# Fitting a nanobody to a UrcA family protein

This site on a UrcA family protein from Pseudomonadota poses a mixed chemical problem. Its helices expose nonpolar side chains along with arginines, and an adjoining loop carries both acidic and basic residues. A binder must cover the greasy surface while offering partners to any polar groups that it takes away from water.

Target sequence: MRPLTLIAVATSIFTSVSAFAQAQPERLEFRDDVPIEVYLSLLAQVAPPARDGAEAYLAAFQSRCGRAMRTVELRRAFAEADGDPTLMAMVRASHQRDAATLQRLAAQVSCPPRS

Starting nanobody (VHH): EVQLLESGGGEVQPGGSLRLSCAASGFTFKDFMMSWYRQAPGKQREWVSTILINGTTHYAESVKGRFTISRDNAKNTLYLQMSSLRAEDTAVYYCAAEQLTLSRGGDFSLIFDDYWGQGTLVTVKP

In silico complex, binder last:
């Protein structure tokens, strides 16, 4: 995850201005270290439907993929260029309070390759 | 240009206290989640503490009850008050800032910005 190509995972939206232009190749990958509940607390402050949609997405991921999603994976799923359209649709469904659509979208959450 | 400048590191005896500061410039500080991370020699970086935009705080279990994160939005400064320091707290401590913004338009999308400081060394002497 340290070279530019490693990736998209670490640097996907950032450009980012600076954090990485100034930094060593190691990039201080704090995304993996932040507990997911801290990140969800941030989402709740900025956009409550984003928090609600993210919780539904995480639950679907756990159910379909058999593991907890890492914080860096959720941040990537929200990224504008490399994001997961299912997550954003779930956020919109949550904003609209459309539980039926949210439930249907949960069934479409995909699992990244294990290895 | 965005800058995060940590200070306040140094040598301290076990059980001692230090206060770290992170002076921020070049961005709207009050709109960012602010965090402290640390990296001990030969170890992976670990998260220490986060303070959210509304002042809500979170702590790693290893520091809970000993460290206090705070922010002063008027001074664009993040703080970490460390007490009851232990040898395992020896590390380079990094300030980090993250913003999450809603993009404009009809669709609901999020934009992330991340910034990091250069670090300040804390050494707890055995």
């Amino acid at each position: 995850m340290r070279p530019l190509t490693l990736i998209a995972v670490a640097t996907s939206i950032f450009t980012s201005v600076s954090a990485f232009a100034q930094a060593q190749p190691e990039r201080l990958e704090f995304r993996d270290d932040v507990p997911i509940e801290v990140y969800l607390s941030l989402l709740a402050q900025v956009a409550p439907p984003a928090r609600d949609g993210a919780e539904a997405y995480l639950a679907a991921f756990q159910s379909r993929c058999g593991r907890a999603m890492r914080t860096v994976e959720l941040r990537r799923a929200f990224a504008e260029a490399d994001g997961d359209p299912t997550l954003m649709a779930m956020v919109r469904a949550s904003h609209q309070r459309d539980a039926a659509t949210l439930q249907r979208l949960a069934a479409q959450v995909s699992c990244p390759p294990r290895s | 240009e965005v800058q995060l400048l940590e200070s306040g590191g140094g040598e301290v005896q076990p059980g001692g206290s230090l206060r770290l500061s992170c002076a921020a410039s070049g961005f709207t500080f009050k709109d960012f989640m602010m965090s402290w991370y640390r990296q001990a020699p030969g170890k992976q970086r670990e998260w220490v503490s986060t303070i959210l935009i509304n002042g809500t705080t979170h702590y790693a279990e290893s520091v809970k009850g000993r460290f206090t994160i705070s922010r002063d939005n008027a001074k664009n400064t993040l703080y970490l008050q460390m007490s009851s320091l232990r040898a395992e707290d020896t590390a380079v401590y990094y300030c980090a800032a993250e913003q999450l913004t809603l993009s404009r338009g009809g669709d609901f999308s999020l934009i992330f910005d991340d910034y990091w400081g250069q670090g300040t060394l804390v050494t707890v002497k055995p």

Numbering is sequential along each chain and follows no antibody scheme. All structures and effects on binding are a prediction model's presumably reasonable guesses, not measurements.

At the start, the nanobody's framework meets the target loop around F30 and D33, CDR2 lies near target Q45, and CDR3 reaches across to target R75, F78 and V91. Edits are always in the binder. Each mutant is made from, and compared with, the best design so far, called the reference.

## 1. R104P, G106S, L110F

R104P, G106S and L110F move predicted binding sharply upward. In CDR3, L110 rests only against target F78. F110 keeps that partner, reaches target L43, A47 and A50, and forms backbone hydrogen bonds with target F78 and E80. The pose shifts, and binder F108 gains target P49, R92 and H95.

The larger ring plausibly fills a nonpolar hollow. Binder positions 104 and 106 make no lasting contact before or after, but they may shape the loop, so credit cannot be assigned. All three edits carry forward.

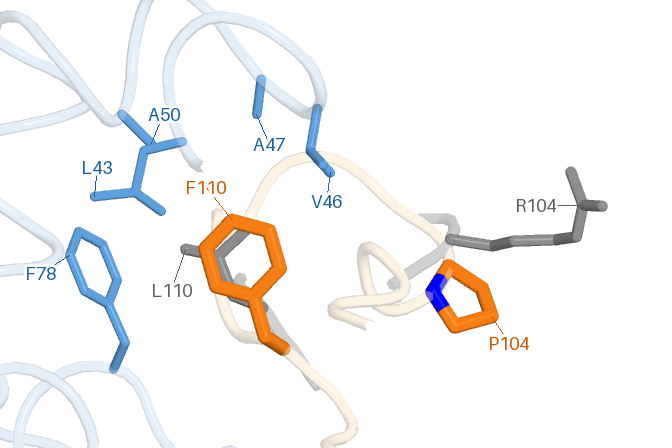
L110F and R104P, with old side chains gray, new ones orange, and target L43, V46, A47, A50 and F78 blue. Here and below, any dashes link polar atoms that lie close in one sampled model; some don't hold up in repeat predictions, and the text doesn't count them.

## 2. I53P, S109H

The pair I53P and S109H is predicted to outperform the reference. In CDR2, position 53 trades contact with target Q45 for target L42, while in CDR3 histidine lies against target M88, as serine does. Framework Q44 and R45 gain hydrogen bonds to the target's E29 backbone and Q24, respectively. Proline may help by restricting the CDR2 backbone, though its effect is not isolated. Both edits join the reference.

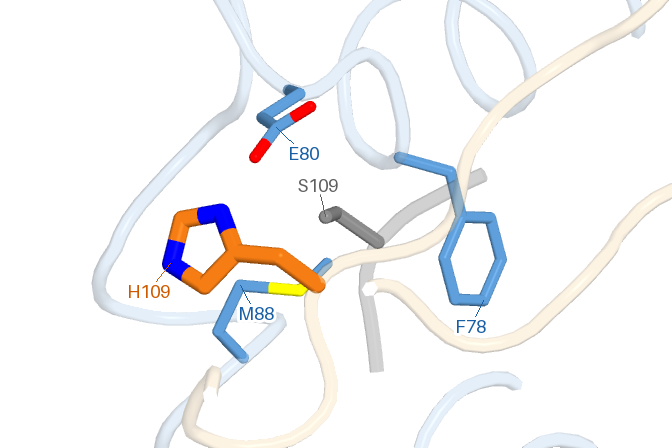
S109H with target F78, E80 and M88.

## 3. T50W, E98F, L100Y

T50W, E98F and L100Y are expected to disfavor complex formation strongly. In the reference, binder E98 forms salt bridges with target R27 and R75, binder L100 contacts target Y39 and L43, and T50 in CDR2 grazes the surface. The mutant yields no reliable pose, so its contacts are unknown. Three bulky rings may crowd the interface while removing a useful charge. The reference stays.

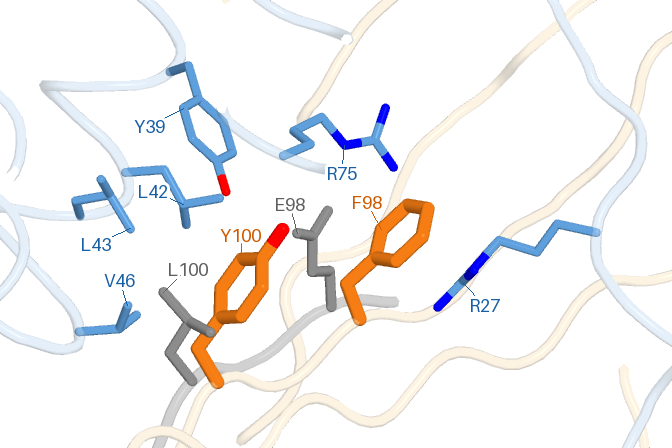
L100Y and E98F with target R27, Y39, L43 and R75.

## 4. L100I, D107K

Modelling places L100I with D107K about level with the reference. In CDR3, I100 keeps target Y39 and L43 and adds L42 and V46, but hydrogen bonds from binder N54 and E98 disappear. K107 loses aspartate's faint contact with target R92. A similarly sized aliphatic residue seems tolerable at 100, although extra contacts bring no evident gain. Neither edit is kept.

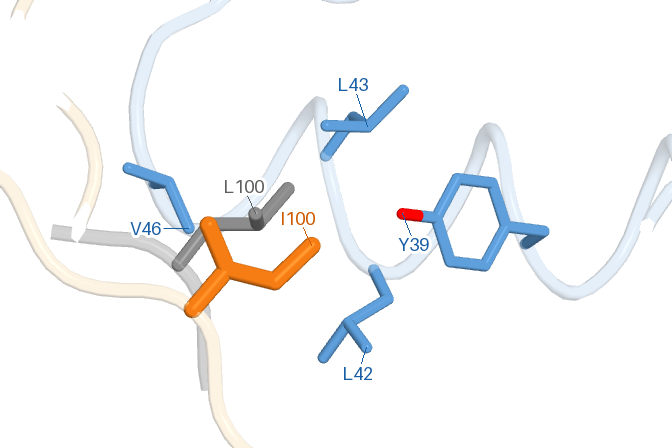
L100I with target Y39, L42, L43 and V46.

## 5. M33F, E98N, F110I

With M33F, E98N and F110I, the predicted grip loosens greatly. Neutral N98 loses the salt bridges to target R27 and R75, I110 holds target F78 but gives up A50, and F33 in CDR1 holds target L42 but gives up V34. The pose shifts. Lost charge pairing and reduced nonpolar contact could both contribute, and the edits are dropped.

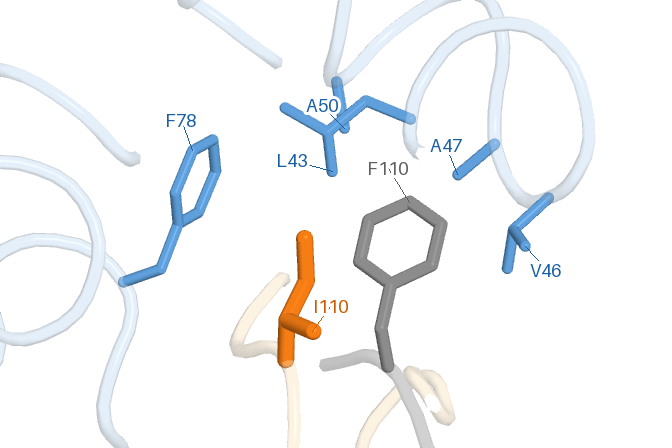
F110I with target L43, A47, A50 and F78.

## 6. S35M, N54Q

S35M and N54Q send computed binding downward. Binder N54 hydrogen bonds to target Q45 through both backbone and side chain, whereas the longer glutamine touches it without either bond. In CDR1, M35 loses serine's light contact with target V34. Framework Y37 also loses its hydrogen bonds to target R27 and D33, so the cost may extend beyond the edited sites. Neither edit carries forward.

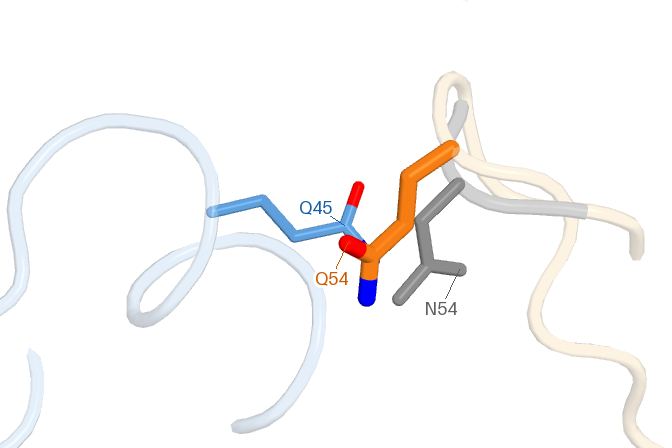
N54Q with target Q45.

## 7. L102F, D107P

The CDR3 pair L102F and D107P is predicted to underperform the reference by a wide margin. F102 reaches target A47 where leucine has no stable partner, and position 107 still only brushes target R92. However, the pose shifts, and framework Y37 and Q44 lose hydrogen bonds. A local gain apparently fails to repay disturbance elsewhere, and the reference stands.

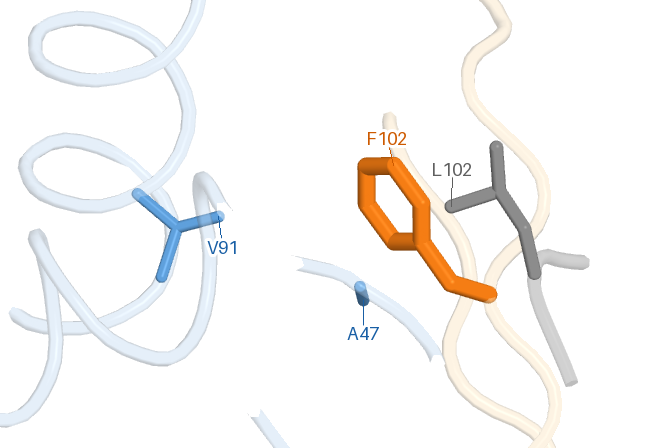
L102F with target A47 and V91.

## 8. F108L, H109R

In the model, F108L and H109R disfavor complex formation. Binder F108 lies against target V91, R92 and H95, while leucine only skims M88 and R92. R109 retains little of histidine's contact with target M88. Flat rings may cover this helical surface better than either replacement does. Both edits are set aside.

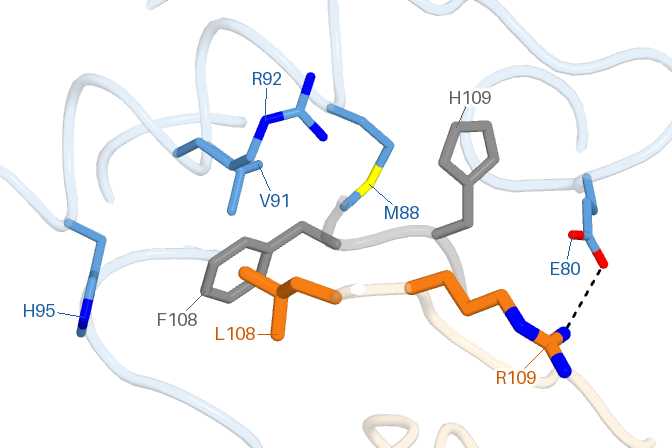
F108L and H109R with target M88, V91, R92 and H95.

## 9. H58V, S103R, F108Q

Prediction puts H58V, S103R and F108Q far below the reference. Polar Q108 loses target V91 and scarcely reaches R92 and H95. Binder R103 loses serine's marginal contact with target E80, while V58 in CDR2 still meets target V38. The pose shifts. Removing the ring at 108 is again a plausible cost, and nothing is retained.

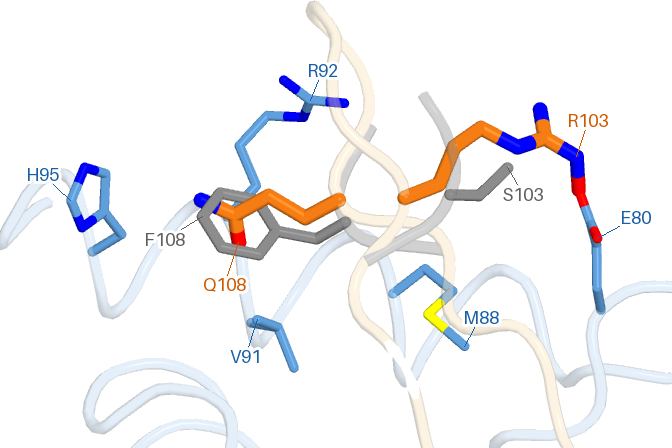
F108Q and S103R with target E80, V91, R92 and H95.

## 10. M33L, N54Q

The M33L, N54Q mutant is predicted to bind much worse. Binder M33 nestles against target V34 and L42, but branched leucine only grazes V38 and L42. Q54 again lacks asparagine's hydrogen bonds and now hardly meets target Q45. Both edits preserve chemical class, which suggests that length and shape matter here. The reference is unchanged.

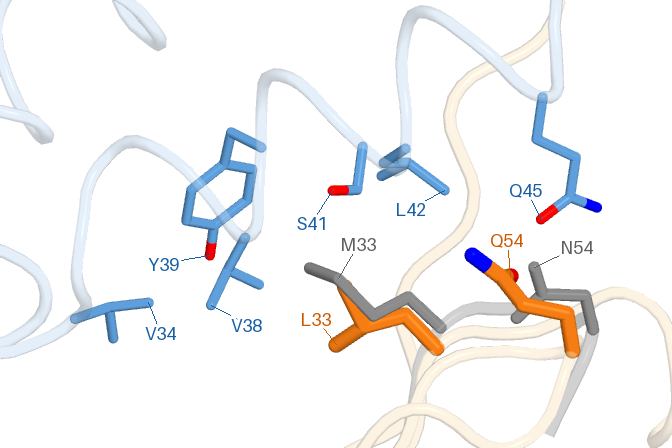
M33L and N54Q with target V34, V38, L42 and Q45.

## 11. E98Y, D107E, F108Y

E98Y, D107E and F108Y loosen the modelled grip. Y98 lies against target Y39, L42 and R75 but cannot replace glutamate's salt bridges. Y108 keeps only target V91, E107 remains marginal at target R92, and the pose shifts. Added packing seems a poor exchange for charge pairing, although the companion edits blur that inference. None is adopted.

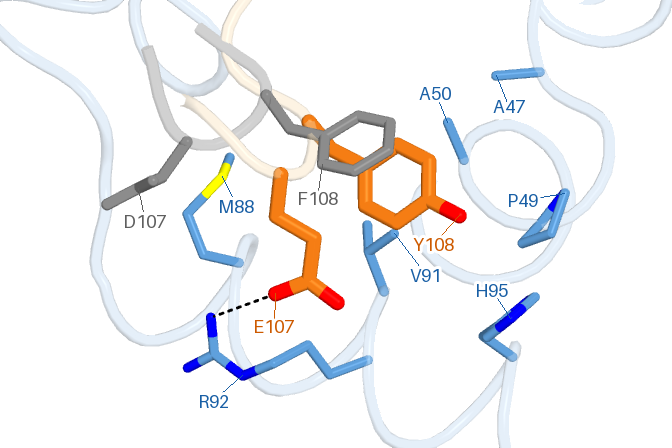
F108Y and D107E with target P49, V91, R92 and H95.

## 12. L52V, L100F, S103A

L52V, L100F and S103A drive predicted binding steeply downward. In CDR2, L52 covers target S41, L42 and Q45, while the shorter valine only brushes S41 and Q45. F100 exchanges target Y39 for F78 in a shifted pose, and A103 has no lasting partner. Too little bulk at one site and too much at another may be responsible. The edits are discarded.

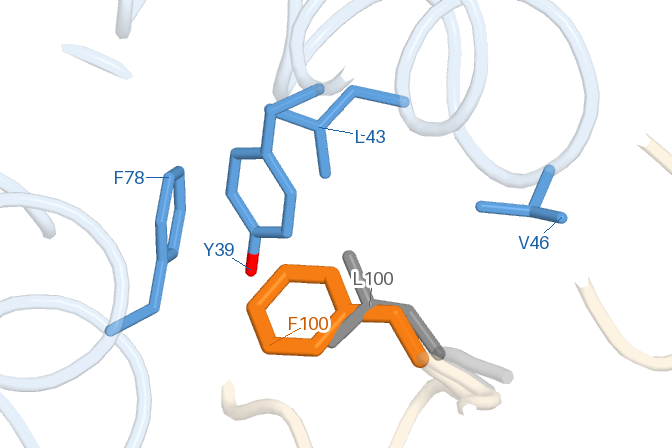
L100F with target Y39, L43, V46 and F78.

## 13. D107P, D114E

D107P with D114E is computed to underperform the reference. Near the end of CDR3, D114 forms a salt bridge with target R27, but glutamate finds no consistent partner despite having the same charge. P107 loses a faint contact with target R92, and several framework hydrogen bonds disappear. Placement of the charge may matter as well as its sign. The reference holds.

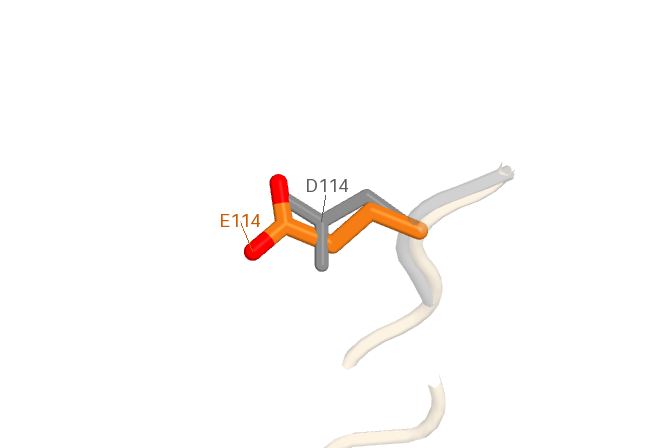
D114E, with the old binder laid onto the new pose and no target residue close enough to draw.

## 14. D107G, H109S, I111L

D107G, H109S and I111L are expected to weigh heavily against complex formation. S109 keeps only a trace of histidine's contact with target M88, and neither G107 nor L111 engages the target steadily. Framework Y37 and Q44 lose hydrogen bonds. The small local changes do not readily explain so large a drop, though glycine might make CDR3 more flexible. No edit is kept.

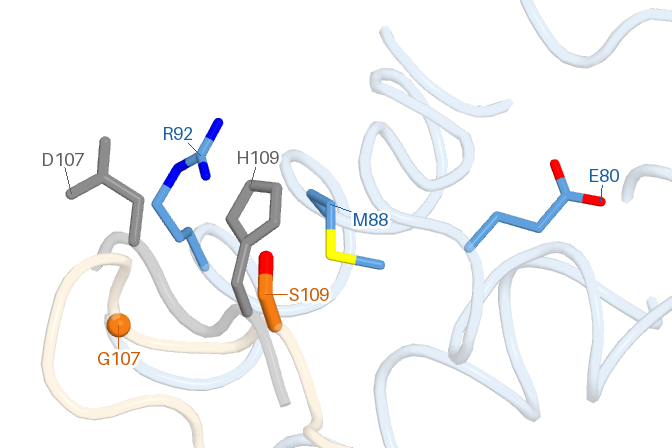
H109S and D107G with target E80, M88 and R92.

## 15. L100N, F108W, F110Y

The model ranks L100N, F108W and F110Y far beneath the reference. W108 keeps phenylalanine's partners and adds target P49. Y110 gains target L43 and a hydrogen bond to Y39 but loses A50, while N100 loses target L43. The pose shifts, and binder Y37 lets go of target R27 and D33. Burying polar groups on a nonpolar surface may cost more than the new contacts return. The reference remains.

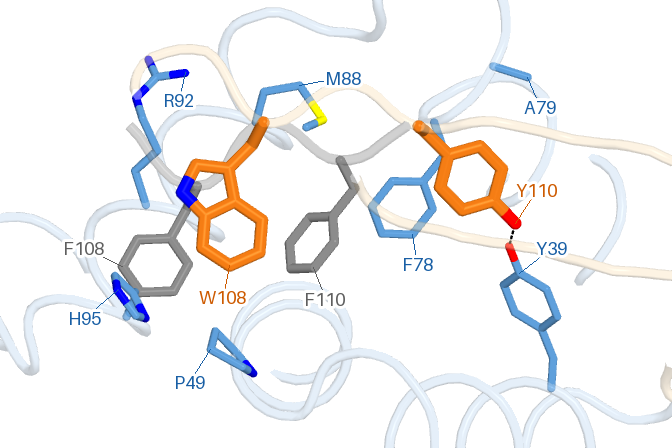
F110Y and F108W with target Y39, P49, F78, R92 and H95.

## 16. N54H, F108Y, D114T

The N54H, F108Y, D114T mutant is expected to bind far worse. H54 keeps a side-chain hydrogen bond to target Q45 but loses the backbone one. Y108 exchanges target R92 and H95 for P49, and neutral T114 gives up the salt bridge to target R27. Losses in separate regions probably add up, and the edits are dropped.

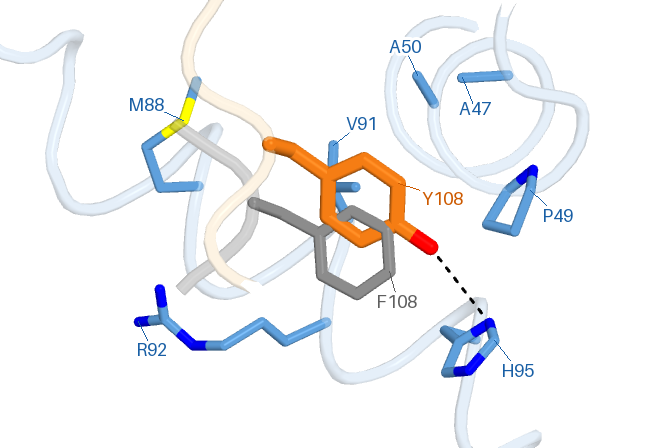
F108Y with target P49, V91, R92 and H95.

## 17. L100V, F108P

With L100V and F108P, the computed grip slackens greatly. Proline retains none of phenylalanine's contacts with target V91, R92 and H95, and it may also bend CDR3. V100 keeps target L43 but trades Y39 for V46. The missing ring is the more conspicuous loss, though the effects cannot be separated. Neither edit is adopted.

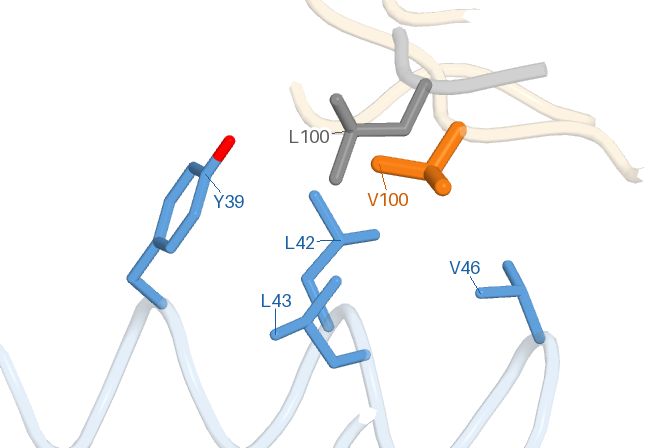
L100V with target Y39, L42, L43 and V46.

## 18. S103P, D107P, D114E

S103P, D107P and D114E shift predicted binding downward. Both prolines lose the light contacts of the residues they replace. E114 now pairs with target R31 instead of R27, and framework hydrogen bonds are again lost. The outcome resembles that of mutant 13, suggesting that neither S103P nor the alternative salt bridge repairs the deficit. The reference stays.

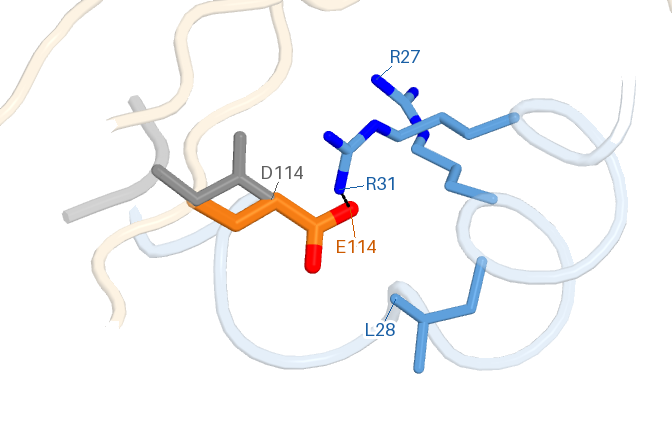
D114E with target R27, L28 and R31.

## What this target wants from a binder

The best design is mutant 2, which carries I53P, R104P, G106S, S109H and L110F and is predicted to bind far better than the start.

Final sequence: EVQLLESGGGEVQPGGSLRLSCAASGFTFKDFMMSWYRQAPGKQREWVSTILPNGTTHYAESVKGRFTISRDNAKNTLYLQMSSLRAEDTAVYYCAAEQLTLSPGSDFHFIFDDYWGQGTLVTVKP

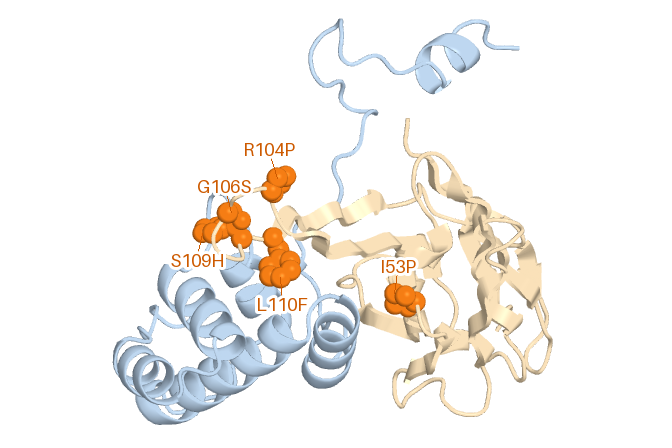
The whole final complex, with the target pale blue, the binder pale orange and side chains that differ from the start as orange spheres.

Because every mutant combines edits, preferences at single positions are inferences. In the binder's CDR3, the predictions favor phenylalanine at 110 against target A50 and F78, phenylalanine at 108 against target V91, R92 and H95, and histidine at 109 beside target M88. They favor a medium aliphatic side chain, leucine or isoleucine, at 100 over target Y39 and L43. Charge pairing comes from binder E98, facing target R27 and R75, and binder D114, facing target R27.

In the other loops, the predictions favor binder M33, L52 and P53 around target L42, and the short amide of binder N54 at target Q45. Framework Y37, Q44, R45 and W47 hold the target stretch from Q24 to P35, and many poorer mutants lose contacts there although those binder residues are never edited.

The predictions argue against neutralizing binder E98, lengthening or neutralizing D114, enlarging N54, or replacing F108 or F110, even with another aromatic residue. They give no reward for a new local contact that comes at the expense of the framework's hydrogen bonds.